Mutations in a nanobody designed against a bacterial nucleoside diphosphate kinase

Target, nucleoside diphosphate kinase from Desulforapulum autotrophicum: MERTLSIIKPDGVKKNLIGEVVKRFQDQGIHIAALKMMQLTQKQAQGFYAVHRERPFFNSLTEFMTSGPIVVMVLEGDDVIAKNRKLMGATNFKEAEEGTIRRDFATDIEKNVVHGSDAPETAAFEIGYFFNDMEIVG

Starting nanobody, numbered sequentially rather than by an antibody scheme: QVQLVETGGGLVQPGGSLKLSCAASGSPISFYVMGWYRQAPGKQRELVATMLYSGSTTSEDSVKGRFTISRDNAKNTVYLQMNSLKPEDTAVYYCNAVTEESTLYDYWGQGTQVTVSS

Computed backbone of the complex, before any changes:
Amino acid sequence: MERTLSIIKPDGVKKNLIGEVVKRFQDQGIHIAALKMMQLTQKQAQGFYAVHRERPFFNSLTEFMTSGPIVVMVLEGDDVIAKNRKLMGATNFKEAEEGTIRRDFATDIEKNVVHGSDAPETAAFEIGYFFNDMEIVG
Amino acid sequence: QVQLVETGGGLVQPGGSLKLSCAASGSPISFYVMGWYRQAPGKQRELVATMLYSGSTTSEDSVKGRFTISRDNAKNTVYLQMNSLKPEDTAVYYCNAVTEESTLYDYWGQGTQVTVSS
């Protein structure tokens, strides 16, 4: 059973979208194997995005991701990486397909409501970054 | 994860044109900042052109006015139209995809050779 990491970003939490996002996952038959709310420190956000340290967006991204609480989840299901990213929509919300989370709720390319792992290897890294094995209840 | 395959390279005379294609699979290109890079023998890989999430494009000074990056989201493909080619444009051209959501890697194609000679 494939797993991916999902994050409801600080703008999603501030807009009261936790329930909406969880509902969209469950409506698609996606199982939620772990879920917690947390506040990232700057070091934690910088570590998560470390591969992007030299990118022009690194500082604004890590400032944004530490600007308020987030909800992190482990999602489980067949092809769940692709399914989650389809539900999320394109990074540019103006190009996101109708009915996706970003088309419906994002107002900014950077403040775009949700994160989802893009590949199996990144999913494994991201899940291990936020959850120990005891926290993933299956 | 996204896989990238470049095609369209070849041998061309100075002043000629080529259109490179970068076909993507596994993930939509609309999730990525797409770019073209090139590497000449004995040189460092250098950025040629970028397409940002917004659809805005940039080209480096050495190719400005001659090379244009574009995309077709329905075909999941990024292009590099290269006009007025010069011998100094001879290089392997690589397609690149970057997203904040890829926390371990950028993605690169295998490259396609462009040779400009008489």

All structures were computed, and every statement about binding is a prediction from the modelled interface, not a measurement.

The first candidate carried T99K in CDR3 and ranked lower than the starting design, which remained the baseline. T99 had hydrogen-bonded to target H52 through its backbone. Lysine keeps that backbone but adds length and positive charge, which the site may not accommodate. The mutant could not be placed reliably on the target, so this reading is tentative.

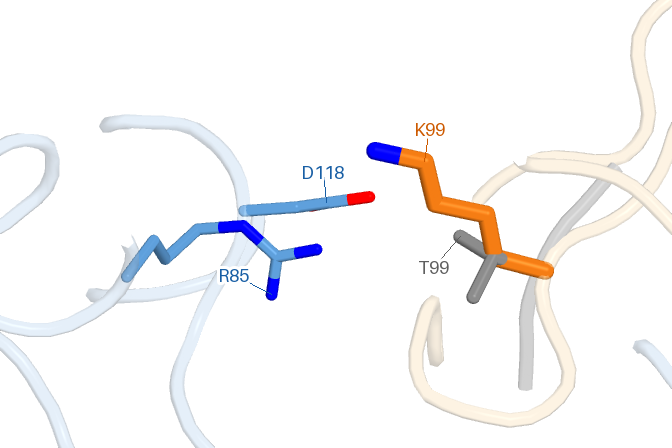
T99K near target R85 and D118, with the old side chain in gray, the new one in orange and target residues in blue. The close-ups each come from a single predicted structure, whose polar contacts are dashed; some don't hold up in repeat predictions, and the text doesn't count them.

L104Y, also in CDR3, was predicted to be harmful and was dropped. The leucine had rested against E121, T122 and F125 on a target helix. A larger, rigid tyrosine may fit that surface less well, although the model was too uncertain to show its contacts.

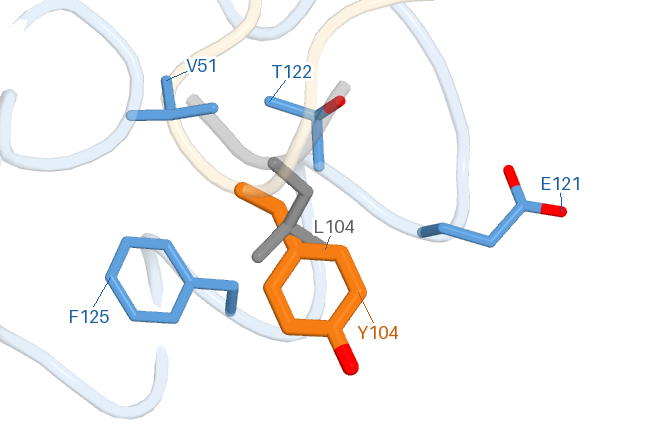
L104Y with target V51, E121, T122 and F125.

Combining S54Y in CDR2 with T103I in CDR3 underperformed in silico. S54 had only grazed target N92 and I109, whereas T103 had lain against target F48, F125 and E126 and hydrogen-bonded to E126. Isoleucine lacks threonine's hydroxyl, a plausible cost, but no dependable complex emerged and neither mutation was tested alone. Both were discarded.

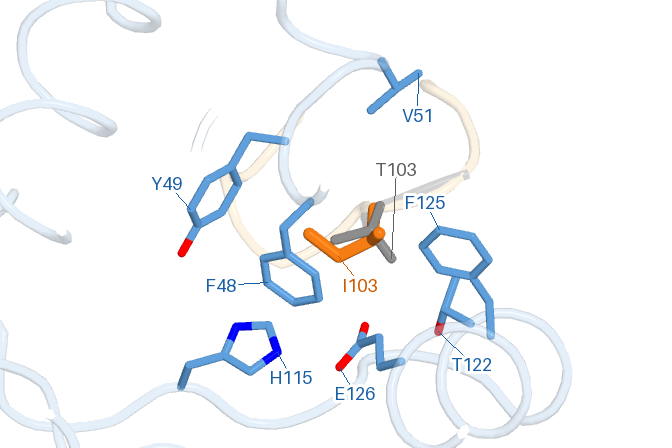
T103I with target F48, F125, E126 and neighbouring residues.

With E100Q and T103Y together in CDR3, predicted affinity was much lower, and the baseline stood. E100 had formed a salt bridge with target K9, hydrogen-bonded through its backbone to H52, and contacted F57 and L61. Glutamine removes the charge needed for that bridge, while tyrosine puts a bulky ring in place of the compact T103. The binding geometry was unresolved, and either mutation could have been responsible.

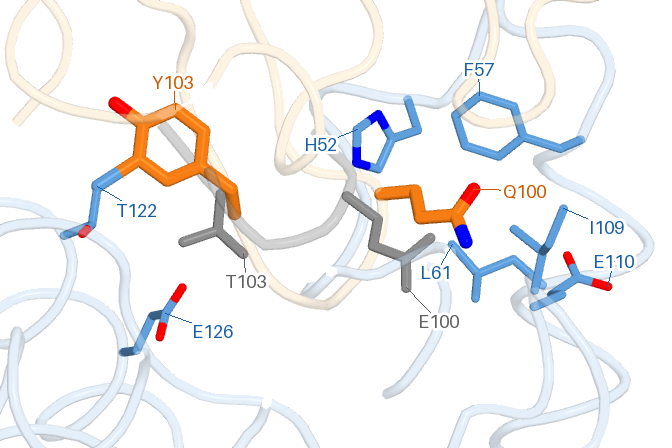
E100Q and T103Y with target H52, F57, L61, T122 and E126.

E100D was predicted to be harmless, ranking about level with the baseline, and was not adopted. The shorter aspartate preserved the salt bridge to target K9 and the contact with L61. It lost the bond to target H52 and the contact with F57, which binder V98 now touched. This suggested that negative charge mattered more here than exact length.

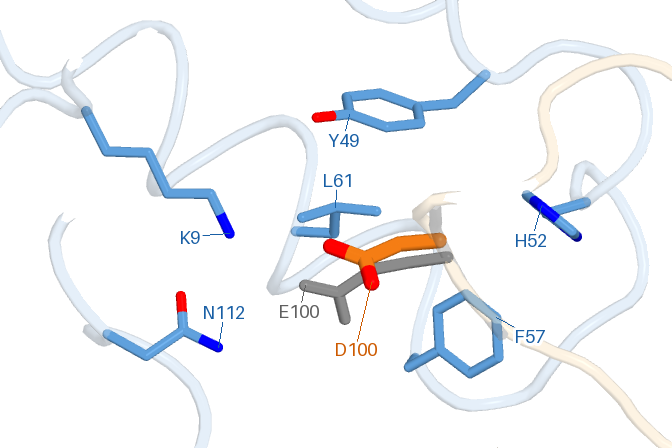
E100D with target K9, H52, F57 and L61.

The modelled interaction became much weaker with Y32R in CDR1, which was set aside. Y32 had hydrogen-bonded to target D118. Arginine could in principle pair with that aspartate, but it might also be repelled by target R85 nearby. Without a trustworthy model of the mutant complex, the cause stayed open.

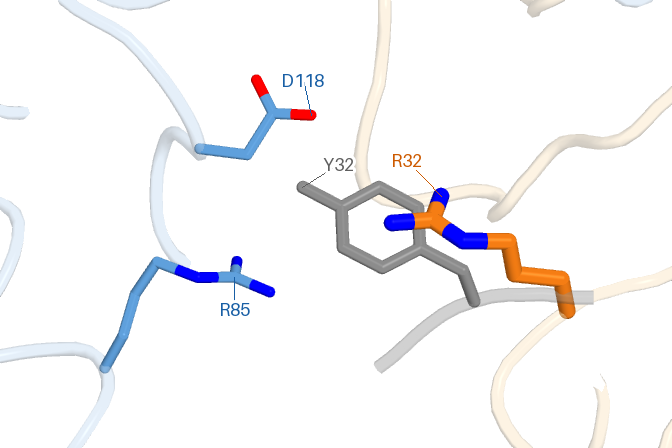
Y32R with target R85 and D118.

The CDR3 candidate E101L ranked far lower and was not kept. E101 had made salt bridges to target R85 and R102 while lying against H115. Its replacement could not be positioned with confidence, but a hydrocarbon side chain cannot balance those arginines, which probably explains the loss.

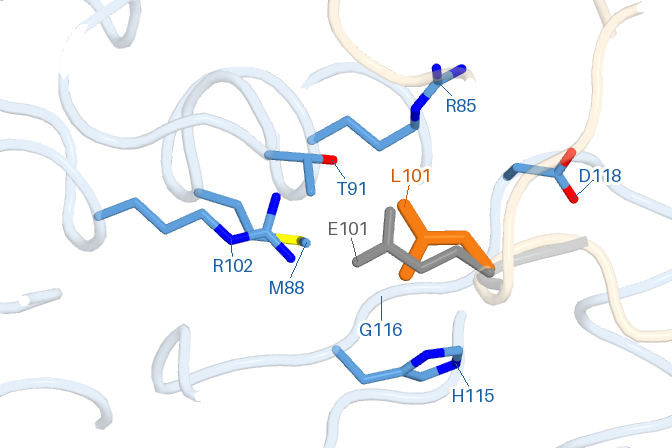
E101L with target R85, R102, H115 and neighbouring residues.

T99S strongly outperformed the starting design in silico and became the baseline. Serine made the same backbone hydrogen bond to target H52 as threonine, so the contacts did not explain the gain. Removing the methyl branch may have let CDR3 settle more comfortably, which would also fit the earlier result with the larger lysine.

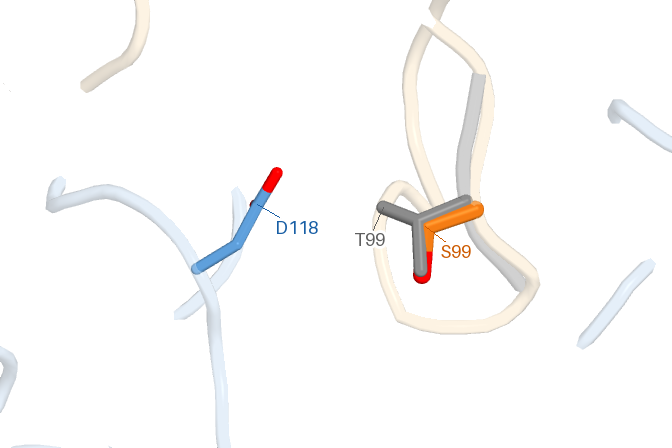
T99S beside target D118.

On this background, F31T in CDR1 was predicted to be very harmful and was rejected. The phenylalanine had covered target R85, G89 and A90 and hydrogen-bonded to T91 through its backbone. Threonine only brushed R85, A90 and T91, and binder Q1 also lost contact with target A119. A broad ring appeared to fill this patch in a way that a short polar side chain could not.

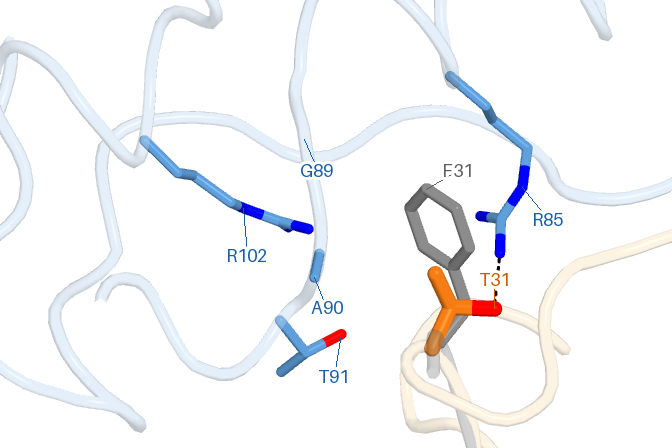
F31T with target R85, G89, A90 and T91.

Predicted affinity was higher with S27D in CDR1, which joined T99S in the baseline. The serine's hydrogen bond to target R85 became a salt bridge, consistent with an acid suiting this basic patch. Elsewhere, binder Q1 formed a backbone hydrogen bond with target D118, E100 bonded to target N112, and Y105 lay against target E121, while Y32 lost its bond to D118. The benefit may therefore have extended beyond the new charge pair.

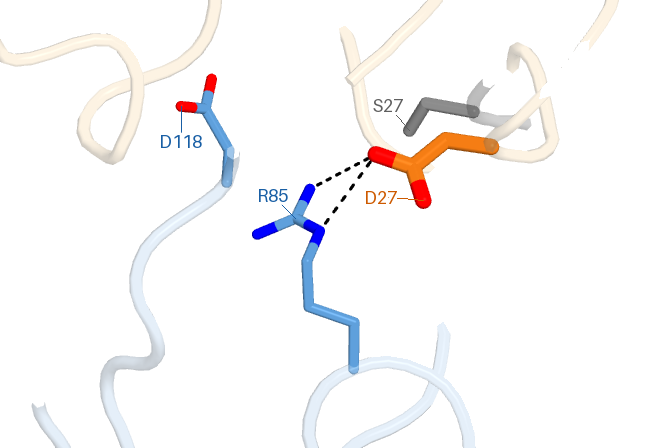
S27D with target R85 and D118.

E100L made the modelled interaction much weaker, leaving the baseline unchanged. Leucine touched target F57 but gave up the salt bridge to K9 and the hydrogen bonds to H52 and N112. Given the earlier tolerance of aspartate, the position seemed to need a carboxylate, for which hydrophobic contact was a poor substitute.

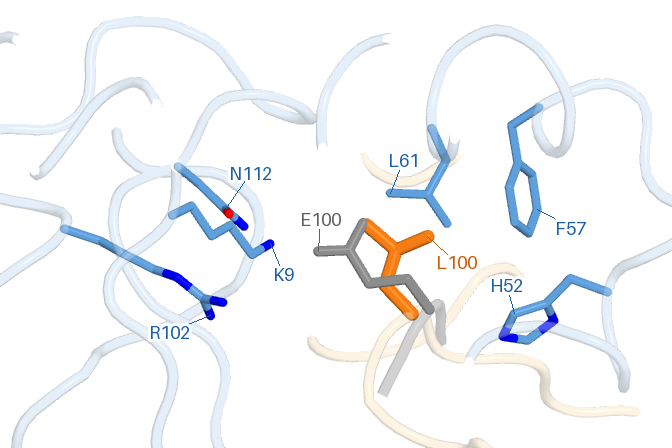
E100L with target K9, H52, F57 and N112.

The F31R candidate underperformed by a wide margin in silico and was also discarded. Arginine contacted target R85 and hydrogen-bonded to its backbone, but brought positive charges close together. The contacts with target G89 and A90 and the bond to T91 disappeared, and binder Y107 no longer rested on target D118. As with threonine, losing the ring was the likely cost, here perhaps compounded by repulsion.

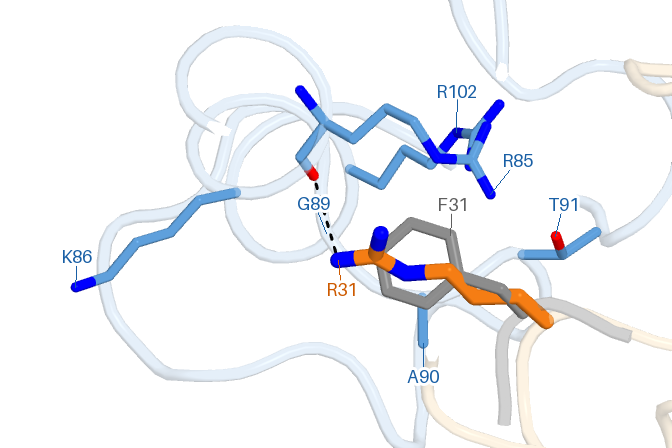
F31R with target R85, G89, A90 and T91.

The CDR3 pair V98Y and Y105R ranked higher, and both mutations entered the baseline. Tyrosine at 98 kept the valine's contact with target R55 and extended to F57, offering a flat ring to a guanidinium group and an aromatic side chain. Arginine at 105 replaced a hydrogen bond and close contact with target E121 with a salt bridge. Each change was chemically plausible, but their contributions could not be separated.

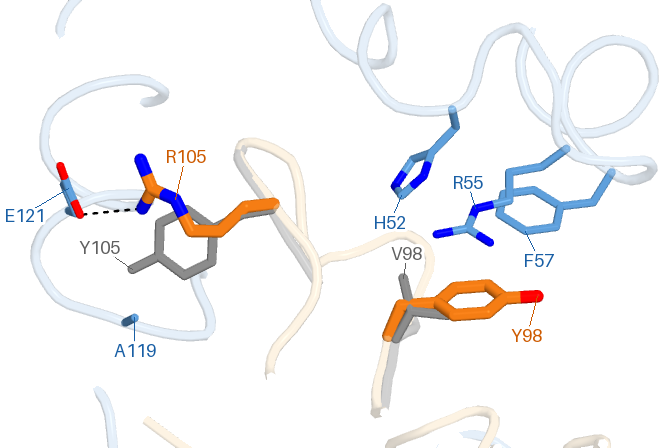
V98Y and Y105R with target R55, F57 and E121.

S30Y in CDR1 together with S102K in CDR3 gave much lower predicted affinity, and neither was retained. Y30 kept the backbone hydrogen bond to target T91 and reached A90, while binder F31 lost its own contact with A90. K102 kept the backbone bond to target H52 but lost the serine's bond to D118. In addition, binder E101 left target H115, and binder D27 came close to the like-charged D118. New contacts from binder Y32 to D118 and Y98 to H52 apparently did not compensate. Larger side chains may have disturbed the fit, though neither mutation could be singled out.

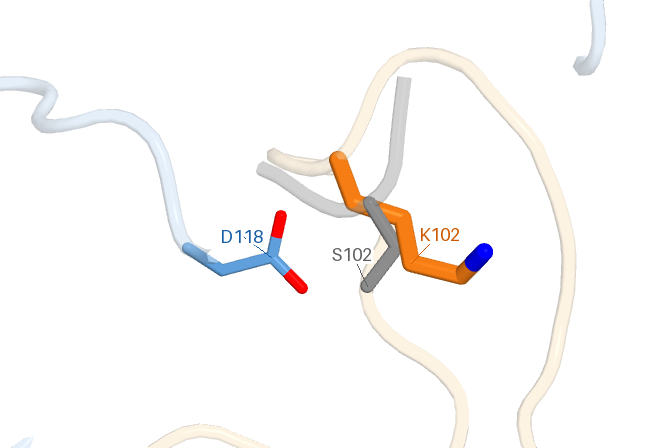
S102K beside target D118.

S99W ranked far lower than the baseline and was not carried forward. Tryptophan lay against target R85, H115 and D118, but the backbone bond to H52 was lost. Binder E101 gave up its salt bridges to target R85 and R102, instead pairing with K9, touching Y49 and hydrogen-bonding to H115. The large ring appeared to displace E101 from the arginines, in keeping with serine, the smallest residue tried at 99, faring best.

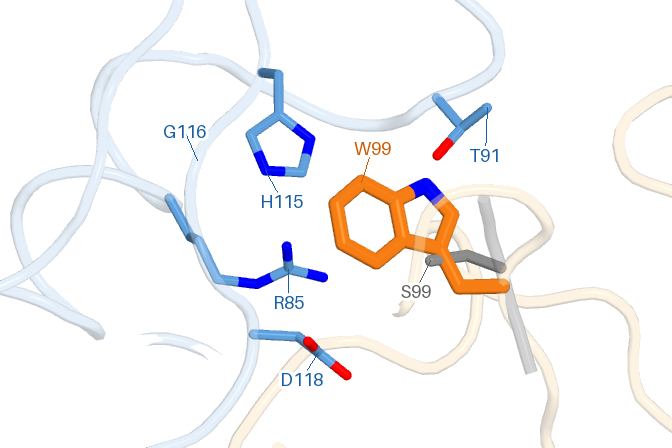
S99W with target R85, H115, G116 and D118.

The best design overall carried S27D, V98Y, T99S and Y105R. It ranked far higher than the starting nanobody, and its interface was modelled with confidence.

Final nanobody: QVQLVETGGGLVQPGGSLKLSCAASGDPISFYVMGWYRQAPGKQRELVATMLYSGSTTSEDSVKGRFTISRDNAKNTVYLQMNSLKPEDTAVYYCNAYSEESTLRDYWGQGTQVTVSS

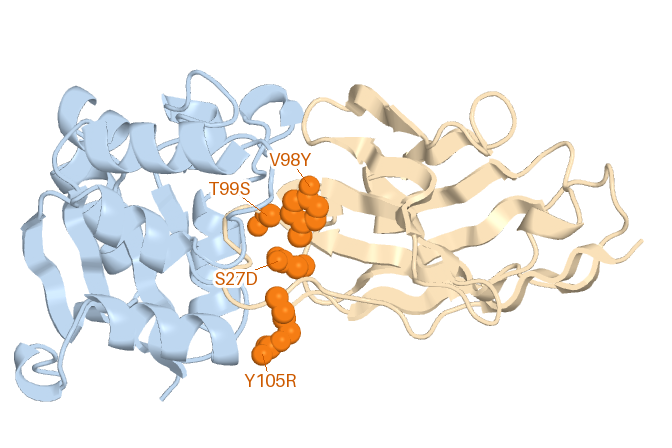
The final complex, with the target in pale blue, the binder in pale orange and side chains that differ from the start as orange spheres.

Overall, the predictions favored acidic binder residues facing the target's basic groups: glutamate or aspartate at 100 for K9, glutamate at 101 for R85 and R102, and aspartate at 27 for R85. They also favored a small serine at 99 and phenylalanine at 31 over target R85, G89 and A90. Tyrosine at 98, against target R55 and F57, and arginine at 105, opposite target E121, were supported only as a pair. Binder T103 and L104 were best left in place along the target helix spanning E121 to E126, as was Y32. The changes to avoid were removing the charge at 100 or 101, adding bulk at 99 or 104, replacing the ring at 31, and introducing arginine at 31 or 32. Larger residues at 30, 54, 102 and 103 were disfavored only in combinations, so their individual effects remained uncertain.